# Substitutions in an antibody Fv against an I42 family protease inhibitor

The target is a protease inhibitor I42 family protein from a Sphingobacteriaceae bacterium.

Target sequence: MKNLFFIVALFLASCSYQTIKVNDAQPCKVKLNKKFRINLPEDHRTGYTWQLNDEYDKSLLDRMNTVWEGNDNGVYFYFTAVKPGITILNFTSRNYNDINSIKEITIKVSED

Starting Fv, numbered sequentially along each chain: VH: QVQLQQPGAELVQPGTSVRLSCKASGYSFNLYYLHWVKQRPGQGLEWIGEIVSSYDHANYNEKFKTKATLTVDKSSSTAYMQLSSLTSEDSAVYYCTRRALSTRALDYWGQGTLVTVSA VL: DIQMTQSPASLSASVGETVTITCRASGNVDLFLAWYQQKQGKSPQLLVYNANTLADGVPSRFSGSESGTQYSLKINSLQPEDFGSYYCQHSLNGGTTFGSGTKLELK

Predicted complex (target, then binder):
Amino acid sequence: MKNLFFIVALFLASCSYQTIKVNDAQPCKVKLNKKFRINLPEDHRTGYTWQLNDEYDKSLLDRMNTVWEGNDNGVYFYFTAVKPGITILNFTSRNYNDINSIKEITIKVSED
Amino acid sequence: QVQLQQPGAELVQPGTSVRLSCKASGYSFNLYYLHWVKQRPGQGLEWIGEIVSSYDHANYNEKFKTKATLTVDKSSSTAYMQLSSLTSEDSAVYYCTRRALSTRALDYWGQGTLVTVSA
Amino acid sequence: DIQMTQSPASLSASVGETVTITCRASGNVDLFLAWYQQKQGKSPQLLVYNANTLADGVPSRFSGSESGTQYSLKINSLQPEDFGSYYCQHSLNGGTTFGSGTKLELK
Repeated sequence: MKNLFFIVALFLASCSYQTIKVNDAQPCKVKLNKKFRINLPEDHRTGYTWQLNDEYDKSLLDRMNTVWEGNDNGVYFYFTAVKPGITILNFTSRNYNDINSIKEITIKVSED
Repeated sequence: QVQLQQPGAELVQPGTSVRLSCKASGYSFNLYYLHWVKQRPGQGLEWIGEIVSSYDHANYNEKFKTKATLTVDKSSSTAYMQLSSLTSEDSAVYYCTRRALSTRALDYWGQGTLVTVSA
Repeated sequence: DIQMTQSPASLSASVGETVTITCRASGNVDLFLAWYQQKQGKSPQLLVYNANTLADGVPSRFSGSESGTQYSLKINSLQPEDFGSYYCQHSLNGGTTFGSGTKLELK
């Protein structure tokens, strides 16, 4: 039981997603057919949450789920890169109609 | 339908200021950067600056940093550019244009305002 | 501080000819290069974005390409409505730069 759990955890860690932070150098390079995630700071005590604008190039990226990992870890947006190219992801930090911030993350999908 | 409506012309005197308007419709005004571009008669396009409509954040071409001031009025979906201390060098057509969210391309353009600075 | 060198400054051609206009960037623009058409007395209109992608409604006789830091706009089989001015544009690090323009005139 412990050895199987440990092997599964190691396998999951070796298959972990590439994580992109808002302050990483842009364009953020990702590989075709690989999964990645974008992490944004999100503390629910502030009342602001991040929303992804849906006008990015959906032919390049398949959007997966979005997971909030608590006030200290923030929110994760998951994607699969499916076609080479470049697009901009636009995130808006909102509390209803009150916009606190806009973040743009440029994703370059390459075959290499 | 995306539209950027600009007045056709402004006749102004040297040394004064003018405020140009750009009224947006047909899209979520507060989510898009709006850019301003200068074109003197017979000349090319010259970028002035950009403003994020959601919270009035502007970036400027260094050449225009003291000439132009960009603002927005979110309630009327209108962007403004004030040009100060007008000279004959400021006589030009001024365009407002919208930046696409997924690219950095300028996908919709106003018809431009012709500013004429004369005594 | 990327400079855009656009050439030629002017070009005379006949209907039916194929023409190419170039922009050379002084550094890497990461495919954030666009092409615009401006007919006399009109606003610019987007033709190509991301170096090689046609904007909606642009005829397929237009194409964009890149090789290193050189970007090209090709117009196959010119039509009467294609005459006017053409500008390249890049945007990087919160700034925007236009090329100097190419005036395409009827021969």

All structures and binding outcomes here are computed predictions, with no measured affinities behind them.

Variant 1. Heavy Leu31Val/Tyr55Ile is predicted to improve binding over the starting design and becomes the reference, the best design so far. Heavy Leu31 only grazes the target, whereas the shorter valine settles against target Thr92. Heavy residue 55 shifts from target Ile102 to Ser101. Compact side chains may fit better here, even though heavy Leu101 loses a backbone hydrogen bond to target Asn90.

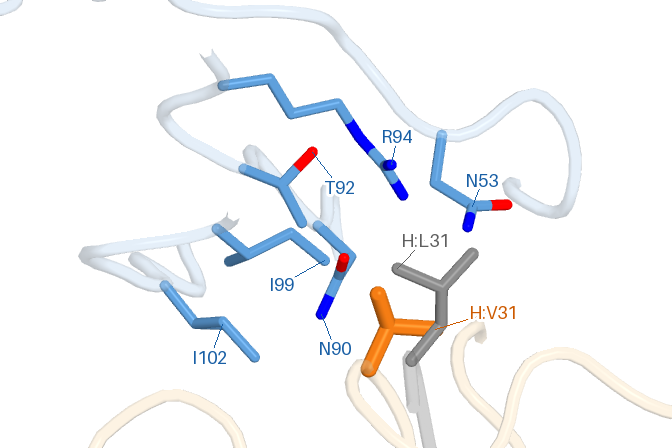
Heavy Leu31Val near target Thr92 and Ile102, with the old side chain gray, the new one orange and target residues blue. In every panel, a dashed line is a polar contact in that particular model; the text counts only contacts that most of the models share.

Variant 2. Heavy Phe29Ser/Ser54Gly/Arg104Phe improves predicted binding and is carried forward. Heavy Ser29 hydrogen-bonds to target Asn53, where phenylalanine had no stable partner, and heavy Gly54 eases away from target Ile99. Heavy Phe104 covers target Ile88, plausibly suiting that nonpolar side chain better than arginine does. Heavy Asn30 and Tyr33 gain hydrogen bonds to target Arg94 and Asn90 respectively, and heavy Val31 reaches target Ile102, while heavy Tyr32 loses its bond to target Glu55. No single substitution can take the credit.

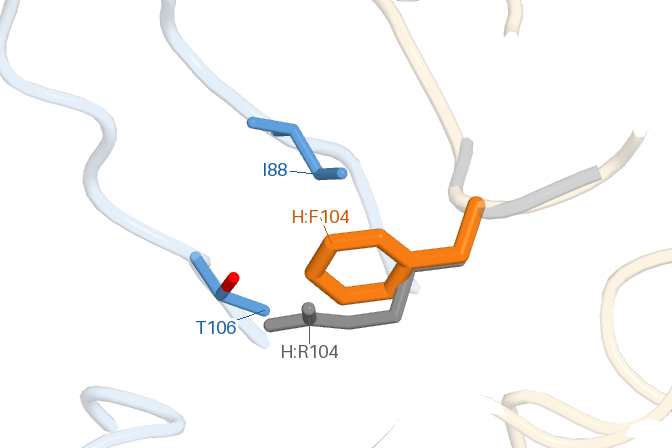
Heavy Arg104Phe beside target Ile88 and Thr106.

Variant 3. Heavy His57Arg with light Gly94Ser leaves predicted binding about the same, so the reference stands. The arginine only brushes target Ile102, and light residue 94 makes no lasting contact in either form.

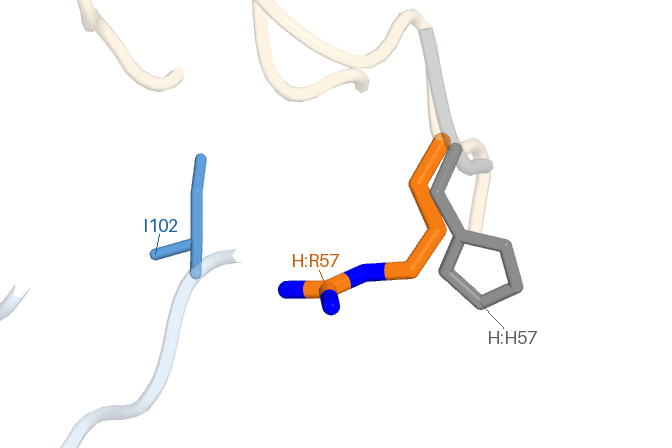
Heavy His57Arg near target Ile102.

Variant 4. Heavy Asn30Gln/Leu101Asn with light Asp30Met is predicted to impair binding greatly and is dropped. Heavy Gln30 keeps the hydrogen bond to target Arg94, and light Met30 still rests on target Pro27. Heavy residue 101 trades packing against target Asn53 and Glu55 for a hydrogen bond to Glu55. That bond may not repay the cost of stripping water from an amide, though the other substitutions could also contribute.

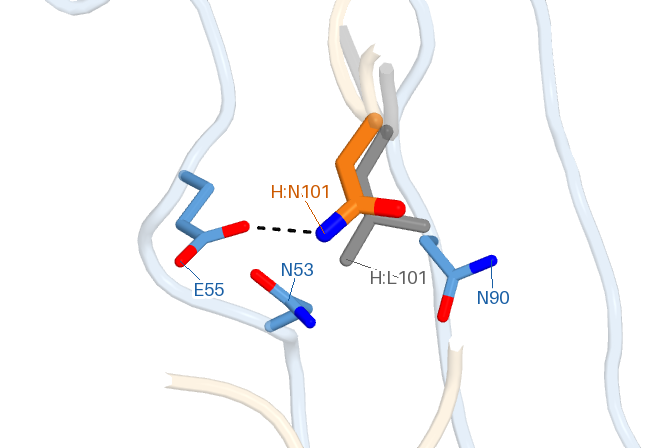
Heavy Leu101Asn among target Asn53, Glu55 and Asn90.

Variant 5. Heavy Arg99Gly/Ser102Phe with light Phe32His severely impairs predicted binding, leaving no reliable bound structure. In the reference, heavy Arg99 forms a salt bridge with target Glu104, while heavy Ser102 lies against target Tyr56 and hydrogen-bonds backbone to backbone with target Ile88. Light Phe32 covers target Ile86, Ile88 and Thr106. Disturbing any of these could be responsible.

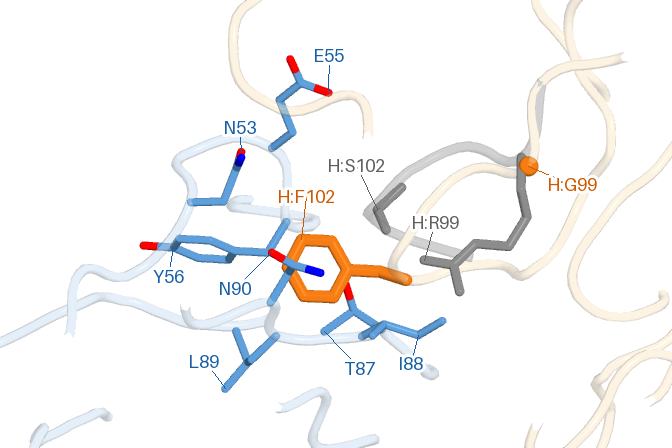
Heavy Arg99Gly/Ser102Phe overlaid on the reference pose, near target Tyr56, Ile88 and Asn90.

Variant 6. With heavy Arg99Tyr/Phe104Leu, binding is predicted to be greatly impaired, and the Fv cannot be placed with confidence. Tyrosine lacks the charge that pairs with target Glu104, and leucine offers target Ile88 less surface, so both are plausible causes.

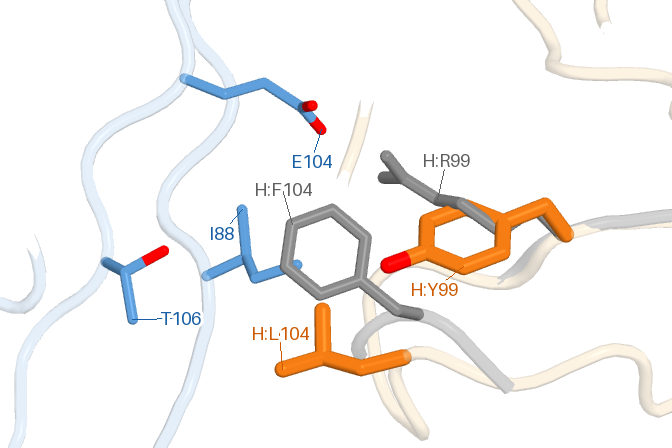
Heavy Arg99Tyr/Phe104Leu overlaid on the reference pose, near target Ile88, Glu104 and Thr106.

Variant 7. Heavy Leu101Ile/Ser102Arg/Phe104Leu is predicted to impair binding and is set aside. Heavy Arg102 gains a salt bridge to target Asp57 but loses the backbone bond to target Ile88, which heavy Leu104 still touches. Heavy Ile101 exchanges target Asn53 for Asn90, and heavy Tyr33 stops packing against target Glu104. The new charge pair apparently cannot offset the other changes.

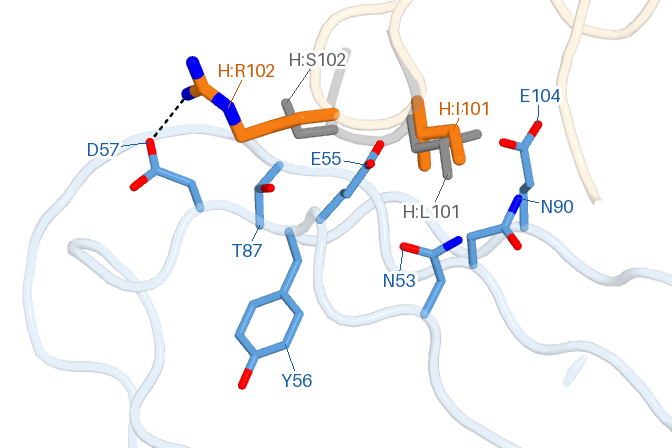
Heavy Leu101Ile/Ser102Arg with target Glu55, Tyr56, Asp57 and Asn90.

Variant 8. Heavy Tyr33His/Arg99His/Ser102Glu sharply impairs computed binding, and no dependable pose emerges. In the reference, heavy Tyr33 hydrogen-bonds to target Asn90 and Glu104. Short, mostly neutral histidines probably replace neither those bonds nor the arginine's salt bridge, and the glutamate would sit near the target's acidic Glu55 and Asp57.

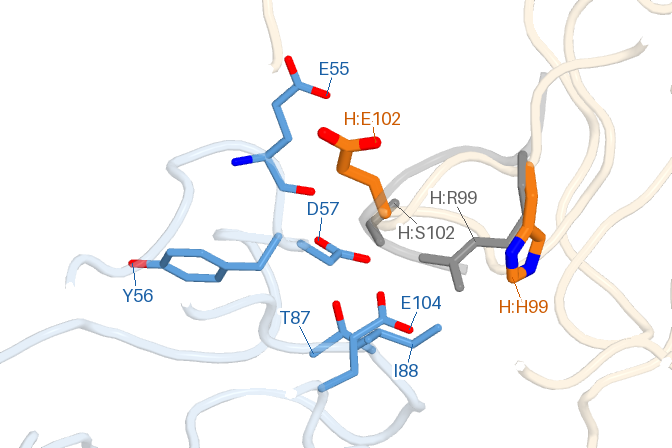
Heavy Arg99His/Ser102Glu overlaid on the reference pose, near target Glu55, Asp57 and Glu104.

Variant 9. For heavy Val31Leu/Arg99Gly/Ser102Thr, the prediction is greatly impaired binding with an uncertain pose. Glycine removes the charge facing target Glu104, a loss shared with variants 5, 6 and 8. Added bulk near target Thr92 and Tyr56 may matter too.

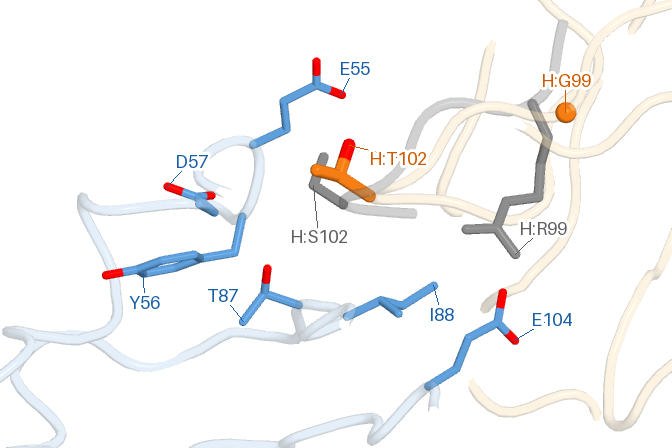
Heavy Arg99Gly/Ser102Thr with target Tyr56, Ile88 and Glu104.

Variant 10. Heavy Val31Lys/Tyr33Val/Gly54Ser is predicted to impair binding severely, giving no trustworthy pose even with heavy Arg99 intact. Lysine brings charge to where valine met target Thr92 and Ile102, and heavy Val33 cannot make tyrosine's side-chain hydrogen bonds. Either seems a likelier cause than restoring the original serine near target Ile99.

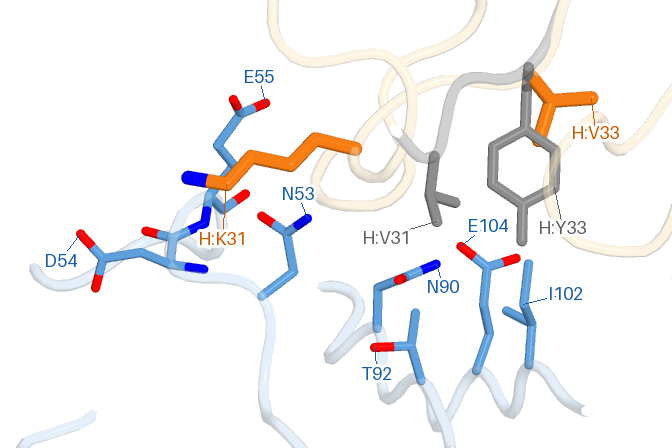
Heavy Val31Lys/Tyr33Val overlaid on the reference pose, near target Asn90, Thr92, Ile102 and Glu104.

Variant 11. Heavy Ser29Gln/Gly54Phe with light Asn50Gln greatly impairs modelled binding. Heavy residue 29 switches its hydrogen bond from target Asn53 to Glu55, heavy Phe54 presses against target Ile99, and light Gln50 keeps the contacts with target Ile86. Heavy Asn30 and Tyr33 lose their respective bonds to target Arg94 and Glu104, suggesting that the larger side chains displace the first heavy-chain binding loop.

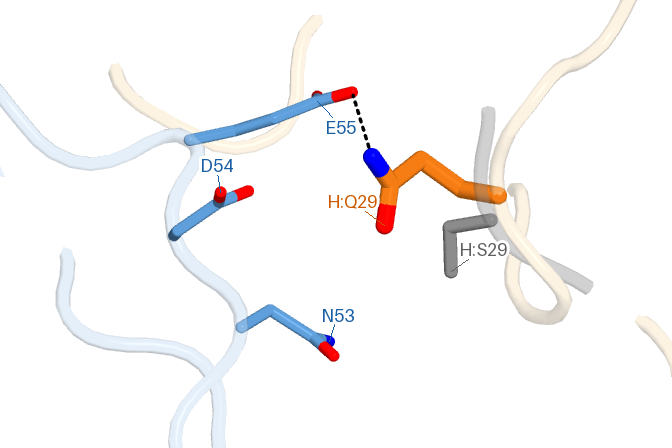
Heavy Ser29Gln beside target Asn53, Asp54 and Glu55.

Variant 12. Heavy Gly54Ile with light Asp30Ile is predicted to impair binding, so variant 2 remains the reference. Heavy Ile54 meets target Ile99, but heavy Val31 leaves target Ile102 and heavy Tyr33 loses its bond to target Glu104. Light residue 30 releases target Pro27, while light Leu31 picks up target Pro27 and Ile86. Bulk at heavy position 54 may again unsettle neighbouring contacts.

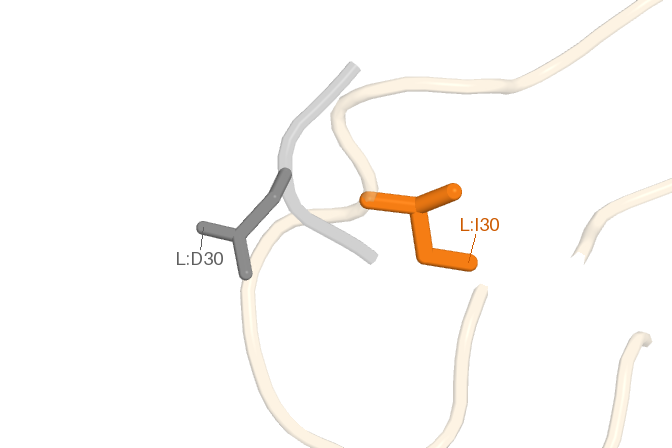
Light Asp30Ile, with the reference overlaid on the new pose and no target residue close enough to draw.

Variant 13. Heavy Asn30Asp/Ala100Met with light Val29Ile is predicted to improve binding and becomes the reference. At heavy position 30, a hydrogen bond to target Arg94 becomes a salt bridge, adding complementary charge with little change in shape. This is the likeliest explanation, although the other two substitutions, which make no lasting target contact, could act indirectly. The bond from heavy Tyr33 to target Glu104 disappears here too, so it seems dispensable.

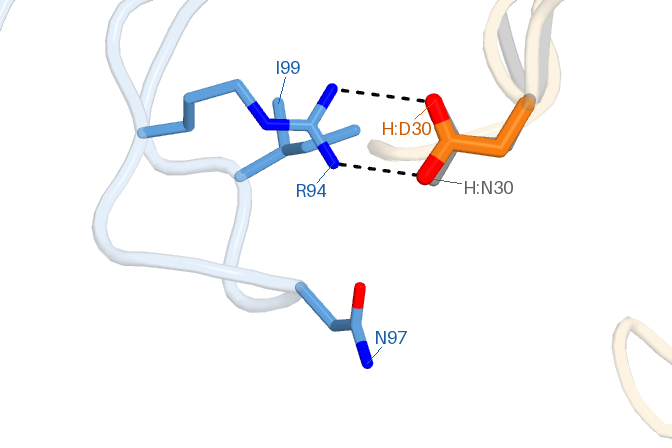
Heavy Asn30Asp with target Arg94, Asn97 and Ile99.

Variant 14. Heavy Asp107Ala with light Ala51Val/Gly94Ser makes little difference to predicted binding and is not kept. None of these positions engages the target before or after. Heavy Ser102 adds a backbone hydrogen bond to target Thr87 and light Phe32 regains target Ile88, without evident benefit.

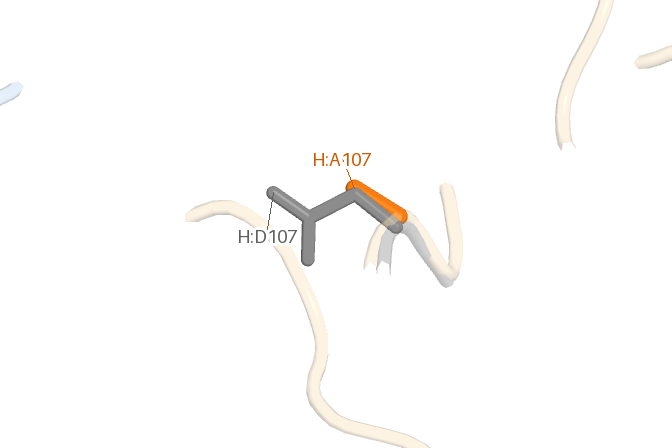
Heavy Asp107Ala, with no target residue close enough to draw.

Variant 15. With heavy His57Arg and light Thr53Ile, predicted binding is essentially unchanged and the reference stays. As in variant 3, the arginine merely skims target Ile102, and light residue 53 has no stable target partner in either form.

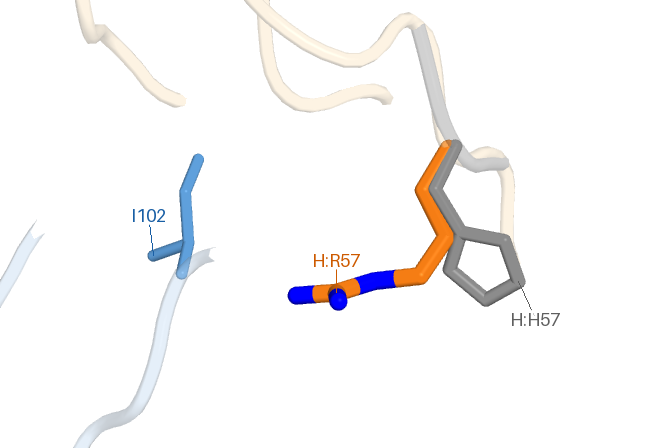
Heavy His57Arg beside target Ile102.

Variant 16. Heavy Ser28Gln/Arg98Lys/Leu101Val is predicted neither to improve nor to impair binding appreciably, and is not adopted. Heavy residue 28 gives up its hydrogen bond to target Glu55, and heavy residue 98 stays off the interface. Heavy Val101 preserves leucine's packing against target Asn53 and Glu55, which may be why it is tolerated.

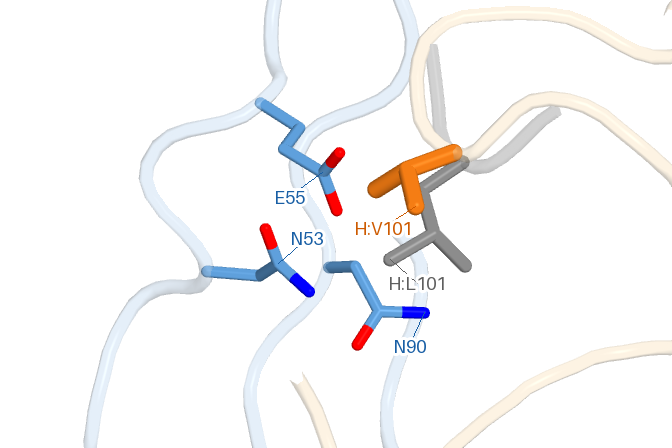
Heavy Leu101Val among target Asn53, Glu55 and Asn90.

Variant 17. Heavy Ser28Thr/Gly54Ala with light Asn93Glu holds predicted binding about level, leaving the reference in place. Threonine retains the hydrogen bond to target Glu55, and light residue 93 remains unengaged. Alanine nestles against target Ile99, suggesting there is room for a methyl group.

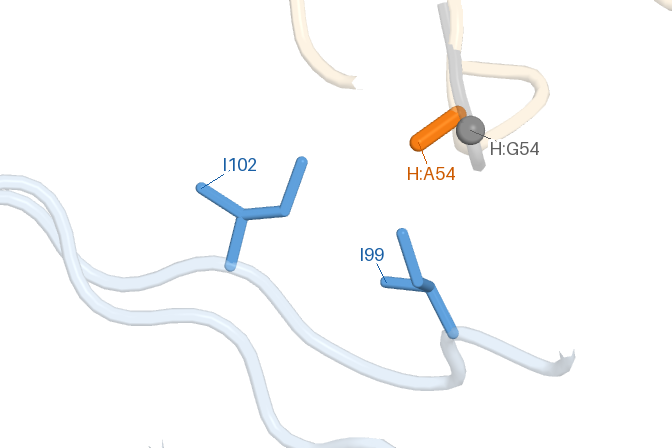
Heavy Gly54Ala near target Ile99 and Ile102.

The best design overall is variant 13, which is predicted to improve binding greatly over the start. It carries heavy Phe29Ser/Asn30Asp/Leu31Val/Ser54Gly/Tyr55Ile/Ala100Met/Arg104Phe and light Val29Ile, and its interface is modelled with confidence.

Final sequence: VH: QVQLQQPGAELVQPGTSVRLSCKASGYSSDVYYLHWVKQRPGQGLEWIGEIVSGIDHANYNEKFKTKATLTVDKSSSTAYMQLSSLTSEDSAVYYCTRRMLSTFALDYWGQGTLVTVSA VL: DIQMTQSPASLSASVGETVTITCRASGNIDLFLAWYQQKQGKSPQLLVYNANTLADGVPSRFSGSESGTQYSLKINSLQPEDFGSYYCQHSLNGGTTFGSGTKLELK

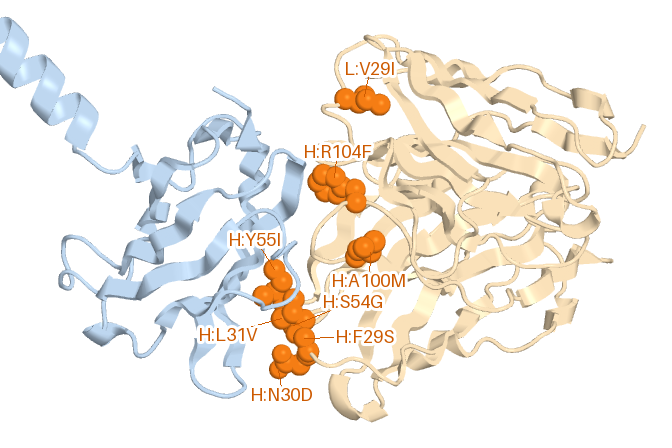
The final complex, with the target pale blue, the binder pale orange and side chains that differ from the start as orange spheres.

Although no substitution is tested alone, the predictions favor a core of heavy Arg99 paired with target Glu104, heavy Tyr33 bonded to target Asn90, and a small heavy Ser102 whose backbone meets target Ile88. Around it they favor nonpolar packing: heavy Val31 and Ile55 over target Thr92, Ile99 and Ile102, heavy Phe104 on target Ile88, light Phe32 on target Ile86 and Thr106, and leucine or valine at heavy position 101. The preferred polar partners are heavy Ser29 for target Asn53 and an acidic heavy Asp30 for target Arg94, with light Asn50 retained at the backbone of target Ile86.

The same predictions argue against replacing heavy Tyr33, Arg99 or Ser102, placing charged or polar side chains at heavy positions 31 or 101, and putting a bulky residue at heavy position 54, where glycine or alanine fits.